Target: a SWIM-type domain-containing protein from Staphylococcus.

Target sequence: MGLLDIASIRSIERGFNYYQSECVINLKSFSETQHEAEVKGSGNKVYRCYIDMEHPRKSICNCPHADGRRVICKHMIALLFTASPEAANKHIMMLNEVEEDYQLRRNMWIDSLKEMINDMSEEELRDAYLNMLIEHGEMAELFGLDEEEEMFEDEFY

Starting minibinder sequence: QKKKKKYSRYSYFVRKLEIIFYDVQAPYIKKIKKIKNSEQRKEGIKKFLRIIFKFKIFLKKLIQ

All structures and binding effects described here are computational predictions, not measurements.

## Step 1: positions 4 and 19

What does Lys4Asn + Ile19Val do to the binder?

Result: The pair is predicted to be neutral, so the starting design stays. Loop position 4 makes no lasting contact either way. In helix 1, valine packs against target Asp101, Tyr102 and Arg105 as isoleucine did, suggesting that a smaller β-branched side chain suffices.

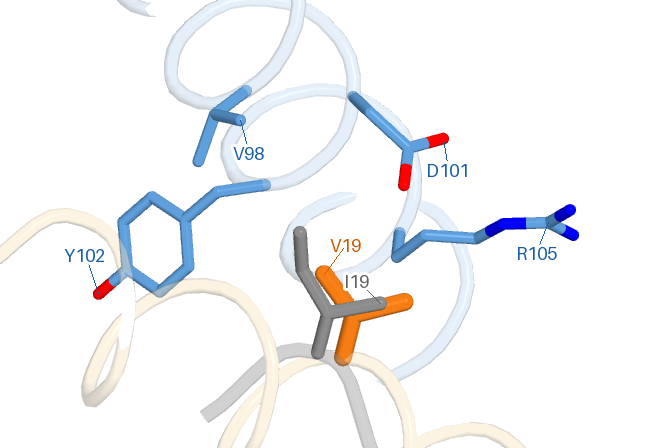
Ile19Val near target Asp101, Tyr102 and Arg105, with the old side chain gray, the new one orange and target residues blue. In every panel, a dashed line is a polar contact in that particular model; the text counts only contacts that most of the models share.

## Step 2: positions 4 and 33

How does Lys4Leu + Lys33Ala fare?

Result: Predicted affinity is about the same, and neither mutation is kept. Position 4 remains unengaged. Alanine in helix 1 gives up Lys33's salt bridges to target Glu115 and Asp119, so these appear dispensable, although new contacts from binder Tyr12 may compensate.

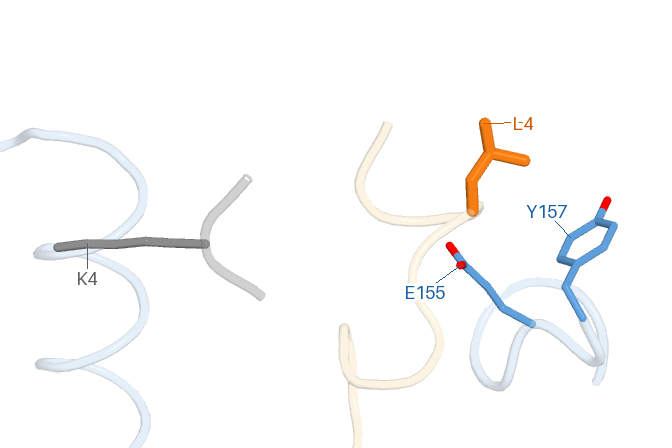
Lys4Leu near target Glu155 and Tyr157, with the old binder overlaid on the new pose.

## Step 3: positions 7 and 22

What follows from Tyr7Phe + Tyr22Gln?

Result: The modelled interaction gets weaker. Loop residue 7 loses only a glancing contact with target Asn17. In helix 1, Tyr22 lay against target Tyr102, Arg105, Arg106 and Trp109, whereas glutamine reaches just the last two. Losing that broad aromatic face is the likelier cause, though it is not tested alone.

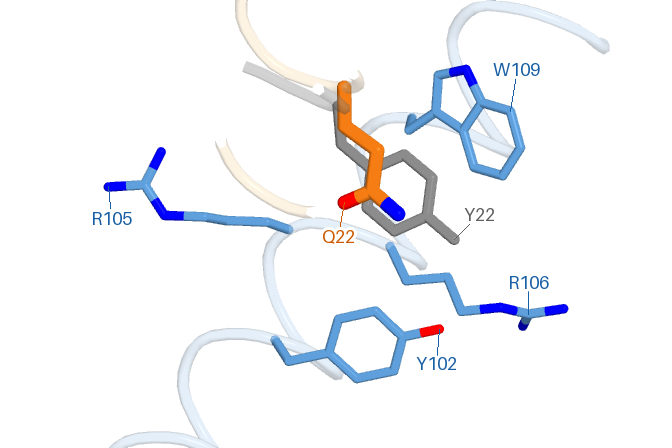
Tyr22Gln with target Tyr102, Arg105, Arg106 and Trp109.

## Step 4: position 19

Does Ile19Leu, a swap between isomers, matter?

Result: It is disfavored by the calculation. Leucine still meets target Asp101, Tyr102 and Arg105, but nearby binder Lys16 loses its packing on target Val98. Since valine was tolerated, this site may prefer branching close to the backbone.

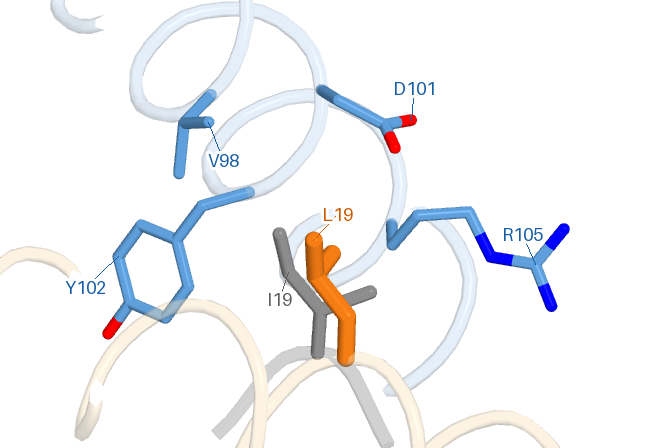
Ile19Leu with target Val98, Asp101, Tyr102 and Arg105.

## Step 5: positions 7 and 60

What happens with two histidines, Tyr7His + Lys60His?

Result: The calculation shows no clear preference. His7 makes no persistent contact. Late in helix 2, Lys60 only grazed target Asp146 and Glu150, while histidine packs against target Phe143 and Phe152, an added contact that brings the pair no evident benefit.

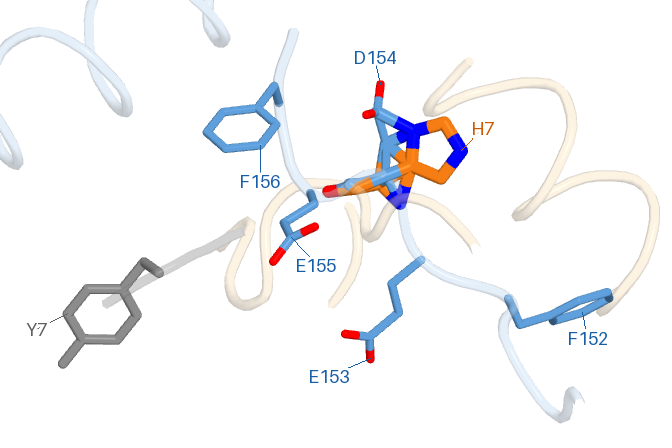
Tyr7His near target Phe152 through Phe156, with the old binder overlaid on the new pose.

## Step 6: positions 4, 15 and 57

What is the effect of Lys4Glu + Arg15Trp + Ile57Leu?

Result: Predicted affinity is lower. Glu4 merely brushes target Gln20, and Leu57 in helix 2 retains target Met139 and Phe143 while adding Leu145. In helix 1, Trp15 still covers target Val98 and Tyr102 but cannot replace arginine's salt bridge to Glu99. That lost pairing is a plausible, unisolated cause.

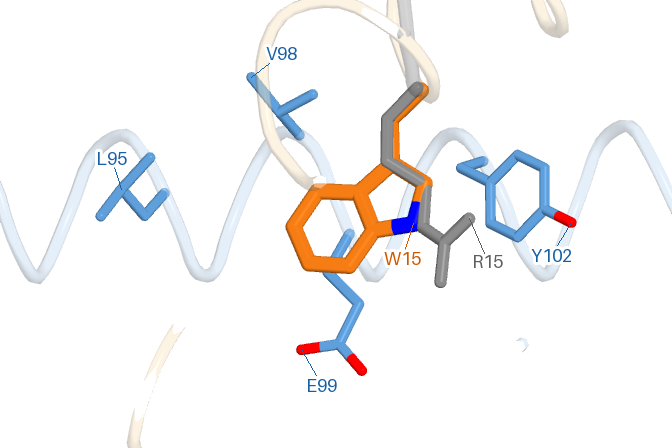
Arg15Trp with target Leu95, Val98, Glu99 and Tyr102.

## Step 7: position 12

What does removing a hydroxyl through Tyr12Phe do?

Result: The modelled interaction is essentially unchanged. Early in helix 1, phenylalanine preserves the packing on target Glu13, Met94 and Leu95 and adds His91. The ring seems to do the work without the hydroxyl. Tyrosine stays.

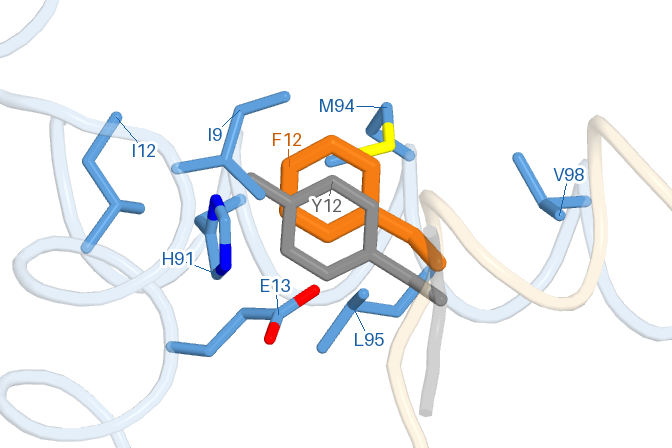
Tyr12Phe among target Glu13, His91, Met94 and Leu95.

## Step 8: position 41

How does the binder respond to Arg41Gln in helix 2?

Result: The mutation is predicted to be strongly deleterious. Arginine formed a salt bridge with target Glu124 and a hydrogen bond to the backbone of Asp119. Glutamine is shorter and uncharged, and the complex can no longer be placed reliably, suggesting that Arg41 anchors this region.

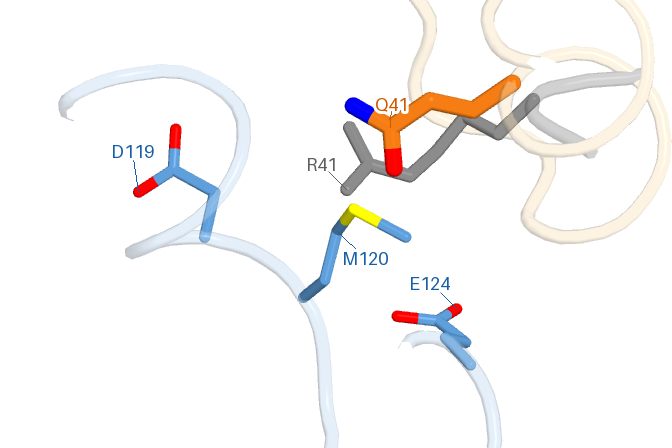
Arg41Gln with target Asp119, Met120 and Glu124.

## Step 9: positions 12 and 33

What comes of Tyr12Arg + Lys33Phe, both in helix 1?

Result: Predicted affinity is far lower, and no dependable binding pose emerges. Arginine puts a charge where a ring met target Met94 and Leu95, while phenylalanine removes the charge paired with target Glu115 and Asp119. Because alanine was tolerated at 33, Arg12 is the stronger suspect, but phenylalanine's bulk could also contribute.

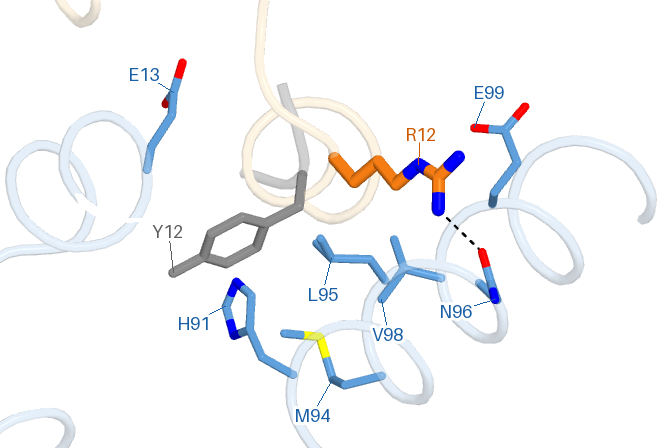
Tyr12Arg near target Glu13, Met94 and Leu95.

## Step 10: position 53

What changes with Phe53Leu in helix 2?

Result: The mutation is predicted to be neutral and is not kept. Leucine holds the contacts with target Glu135 and His136 and adds Met139, while binder Leu49 loses target Met132. Either hydrophobic side chain appears adequate.

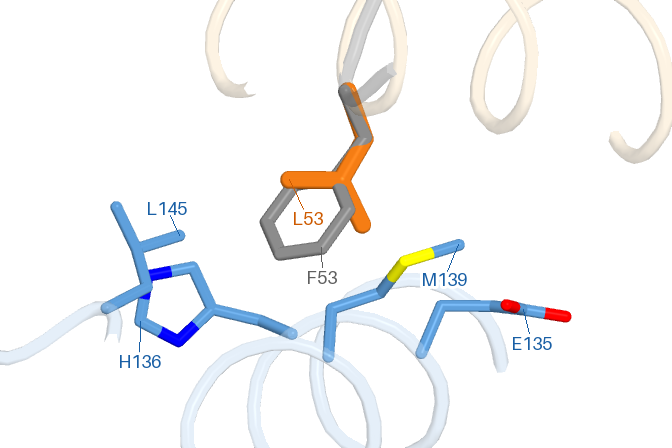
Phe53Leu with target Glu135, His136 and Met139.

## Step 11: position 52

How does the neighboring mutation, Ile52Phe, compare?

Result: Predicted affinity holds roughly level. Phenylalanine packs against target Trp109, which isoleucine scarcely reached. However, the binder shifts, losing hydrogen bonds from its Gln25 to target Trp109 and from its Arg41 to the target Asp119 backbone. Gains and losses may cancel.

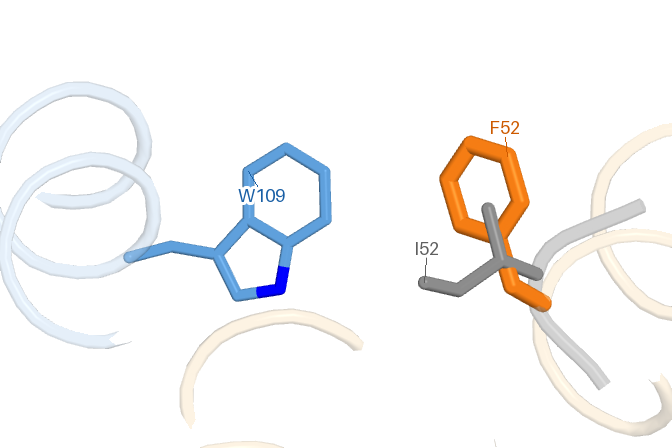
Ile52Phe beside target Trp109.

## Step 12: positions 29, 45 and 60

What does Ile29Met + Ile45Met + Lys60Tyr produce?

Result: The combination is disfavored by the calculation. In helix 1, Met29 turns light contact with target Ser112, Leu113 and Met116 into packing. In helix 2, Met45 adds target Met116 to Met120, and Tyr60 reaches target Leu145. Yet the pose moves and binder Arg41 loses its backbone hydrogen bond. The added bulk may fit poorly, though no single mutation can be blamed.

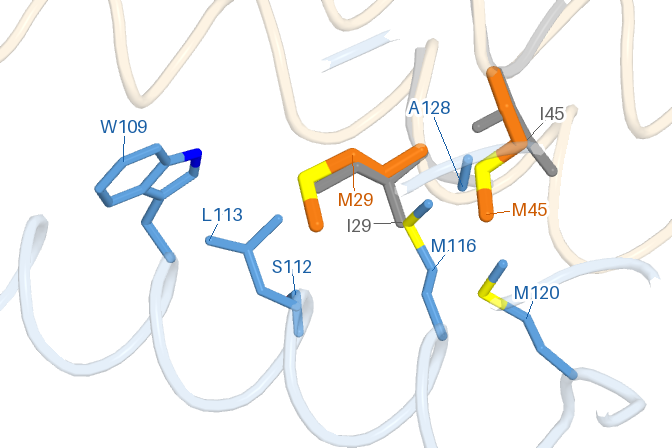
Ile29Met + Ile45Met near target Ser112, Leu113, Met116 and Met120.

## Step 13: positions 22 and 33

What do the conservative changes Tyr22Phe + Lys33Arg do?

Result: The modelled interaction gets stronger, making this the best design so far. Phe22 keeps tyrosine's contacts with target Tyr102, Arg105, Arg106 and Trp109. Arg33 preserves the salt bridges to target Glu115 and Asp119 and adds packing on Glu115 and Met116. Binder Ser38 gains a hydrogen bond to target Glu124, while binder Arg41 loses its bond to the Asp119 backbone. Arg33's extra packing may help, but the mutations are not separated. Both carry forward.

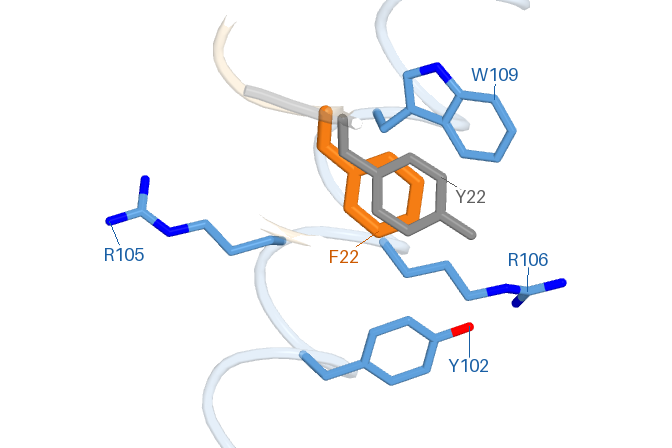
Tyr22Phe with target Tyr102, Arg105, Arg106 and Trp109.

## Step 14: position 10

What happens on adding Tyr10Asn in the binder's opening loop?

Result: Predicted affinity is higher, and Asn10 joins the best design so far. Neither residue contacts the target consistently in this background, so the effect looks indirect. Backbone hydrogen bonds appear between binder Lys6 and target Arg10 and between binder Tyr12 and target Glu13, while binder Tyr7 leaves target Leu95. Asparagine may let the loop settle differently.

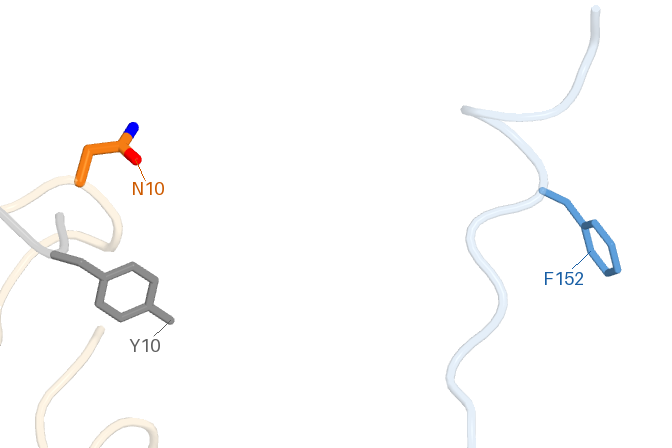
Tyr10Asn with target Phe152.

## Step 15: positions 44, 49 and 53

How does Gly44Ala + Leu49Ile + Phe53Leu in helix 2 perform?

Result: The set is predicted to be neutral and is left behind. Position 44 stays out of contact, and Ile49 meets target Ala128 and Met132 as leucine did. Leu53 trades target Met132 for Met139 while retaining Glu135 and His136. This stretch appears tolerant of modest hydrophobic swaps.

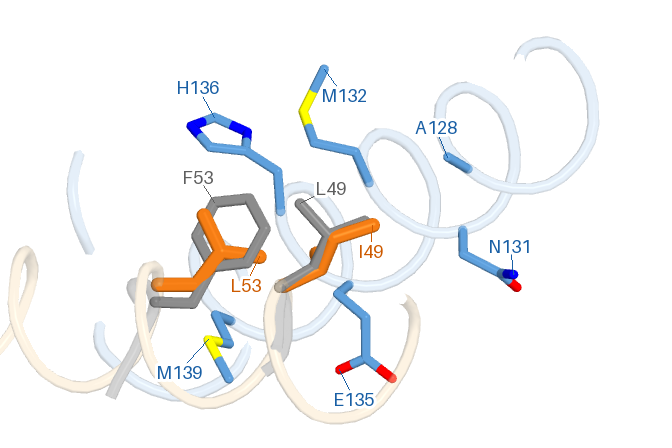
Phe53Leu + Leu49Ile near target Ala128, Met132, Glu135, His136 and Met139.

## Step 16: positions 26, 48 and 49

What is the outcome of Ala26Ile + Phe48Ser + Leu49Ile?

Result: The combination is favored by the calculation, and all three mutations enter the best design so far. In helix 1, Ile26 reaches target Met108 and Trp109, where alanine had no lasting contact, and binder Phe21 also engages Trp109. Ser48 gives up phenylalanine's packing on target Leu113 and Met116, while Ile49 adds target Glu135 to Ala128 and Met132. Better coverage of Trp109 could explain the gain, but no mutation is isolated.

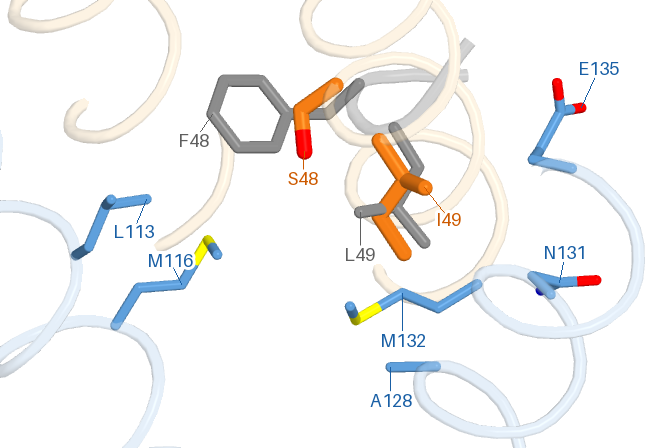
Leu49Ile + Phe48Ser near target Leu113, Met116, Ala128, Met132 and Glu135.

## Step 17: positions 2, 23 and 42

What does Lys2Arg + Asp23Leu + Lys42Gln change?

Result: The modelled interaction stays about as strong, and the mutations are dropped. Loop residue 2 loses target Glu155. In helix 1, Leu23 replaces a salt bridge to target Arg105 with packing. In helix 2, Gln42 loses target Glu123 and Asp127 but still touches Glu124. A new salt bridge from binder Lys46 to target Asp127 may offset these losses.

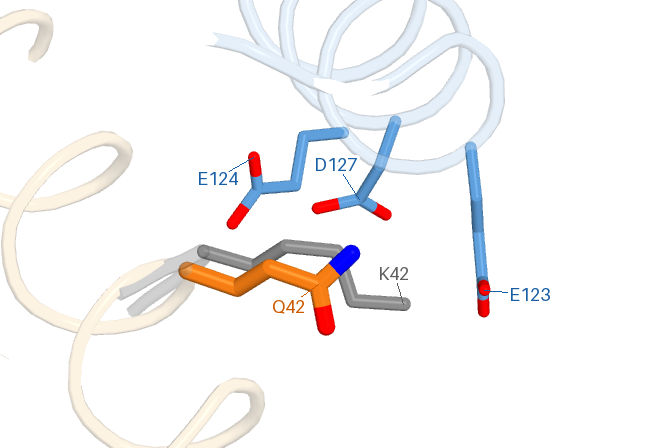
Lys42Gln with target Glu123, Glu124 and Asp127.

## Step 18: positions 3 and 5

What is the effect of Lys3Arg + Lys5Arg in the opening loop?

Result: Predicted affinity barely moves, so the lysines stay. Position 3 only skims the target's tail either way. Arg5 gains a salt bridge to target Glu155 and a backbone hydrogen bond to target Arg10, which lysine only grazed. Such loop contacts may be too mobile to contribute much.

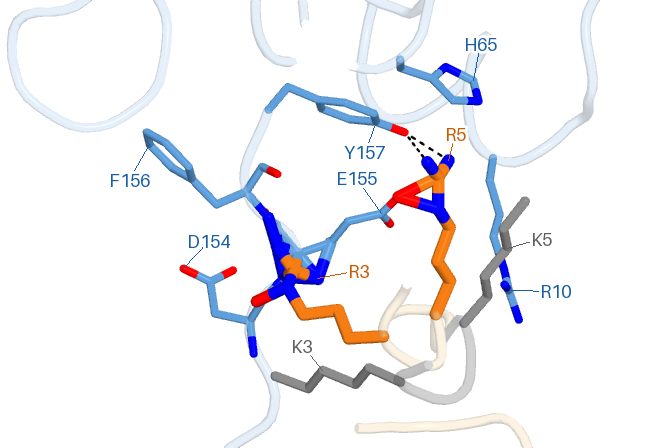
Lys5Arg + Lys3Arg near target Arg10, Asp154, Glu155 and Phe156.

## Step 19: position 3

What does Lys3Ser do on its own?

Result: The calculation is largely indifferent, and serine is not adopted. Lysine's faint contact with target Phe156 disappears, as does binder Tyr7's packing on target Arg10. Position 3 seems to need neither length nor charge.

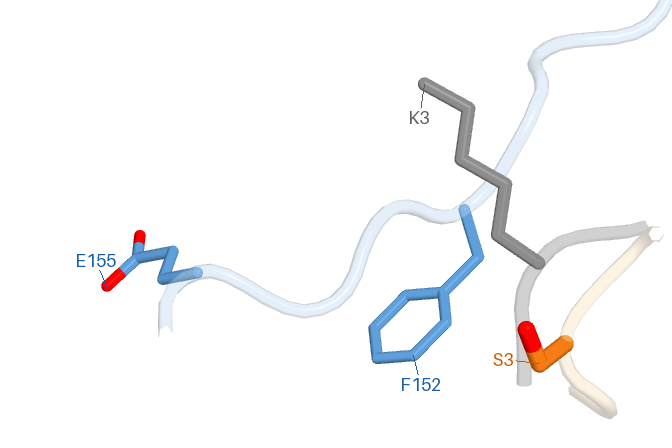
Lys3Ser near target Phe152 and Glu155.

## The best design and what the predictions favor

The best design overall comes from step 16 and carries Tyr10Asn + Tyr22Phe + Ala26Ile + Lys33Arg + Phe48Ser + Leu49Ile. Its interface is modelled with confidence, and its predicted affinity is far higher than at the start.

Final sequence: QKKKKKYSRNSYFVRKLEIIFFDVQIPYIKKIRKIKNSEQRKEGIKKSIRIIFKFKIFLKKLIQ

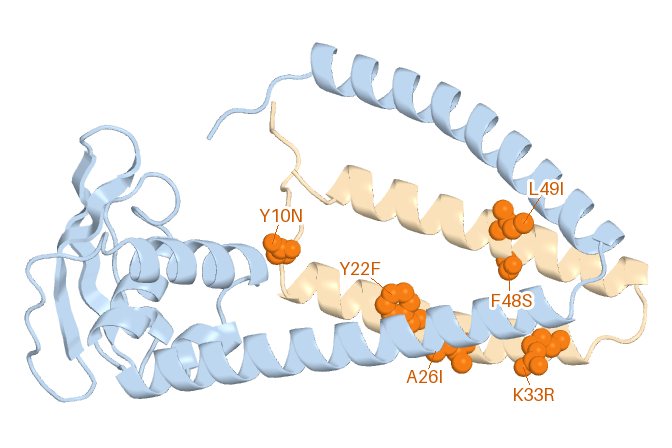
The final complex, with the target pale blue, the binder pale orange and side chains that differ from the start as orange spheres.

Along binder helix 1, the predictions favor an aromatic ring at 12 against target Met94 and Leu95, a β-branched residue at 19, and a ring at 22 spanning target Tyr102 to Trp109. The favored design also has isoleucine at 26 beside target Trp109, and arginines at 15 and 33 facing the target's acidic side chains, although 33 tolerates alanine.

In helix 2, the clearest preference is for Arg41, paired with target Glu124. Hydrophobic residues at 45, 49, 53 and 57 follow the target from Met120 to Phe143, with some freedom at 49 and 53. The opening loop is mostly permissive, though asparagine is favored over tyrosine at 10.

The predictions argue against glutamine at 41 and leucine at 19. Less certainly, since these came with other mutations, they discourage arginine at 12, tryptophan at 15, glutamine at 22, phenylalanine at 33 and methionines at 29 and 45, where extra packing accompanies a shifted pose.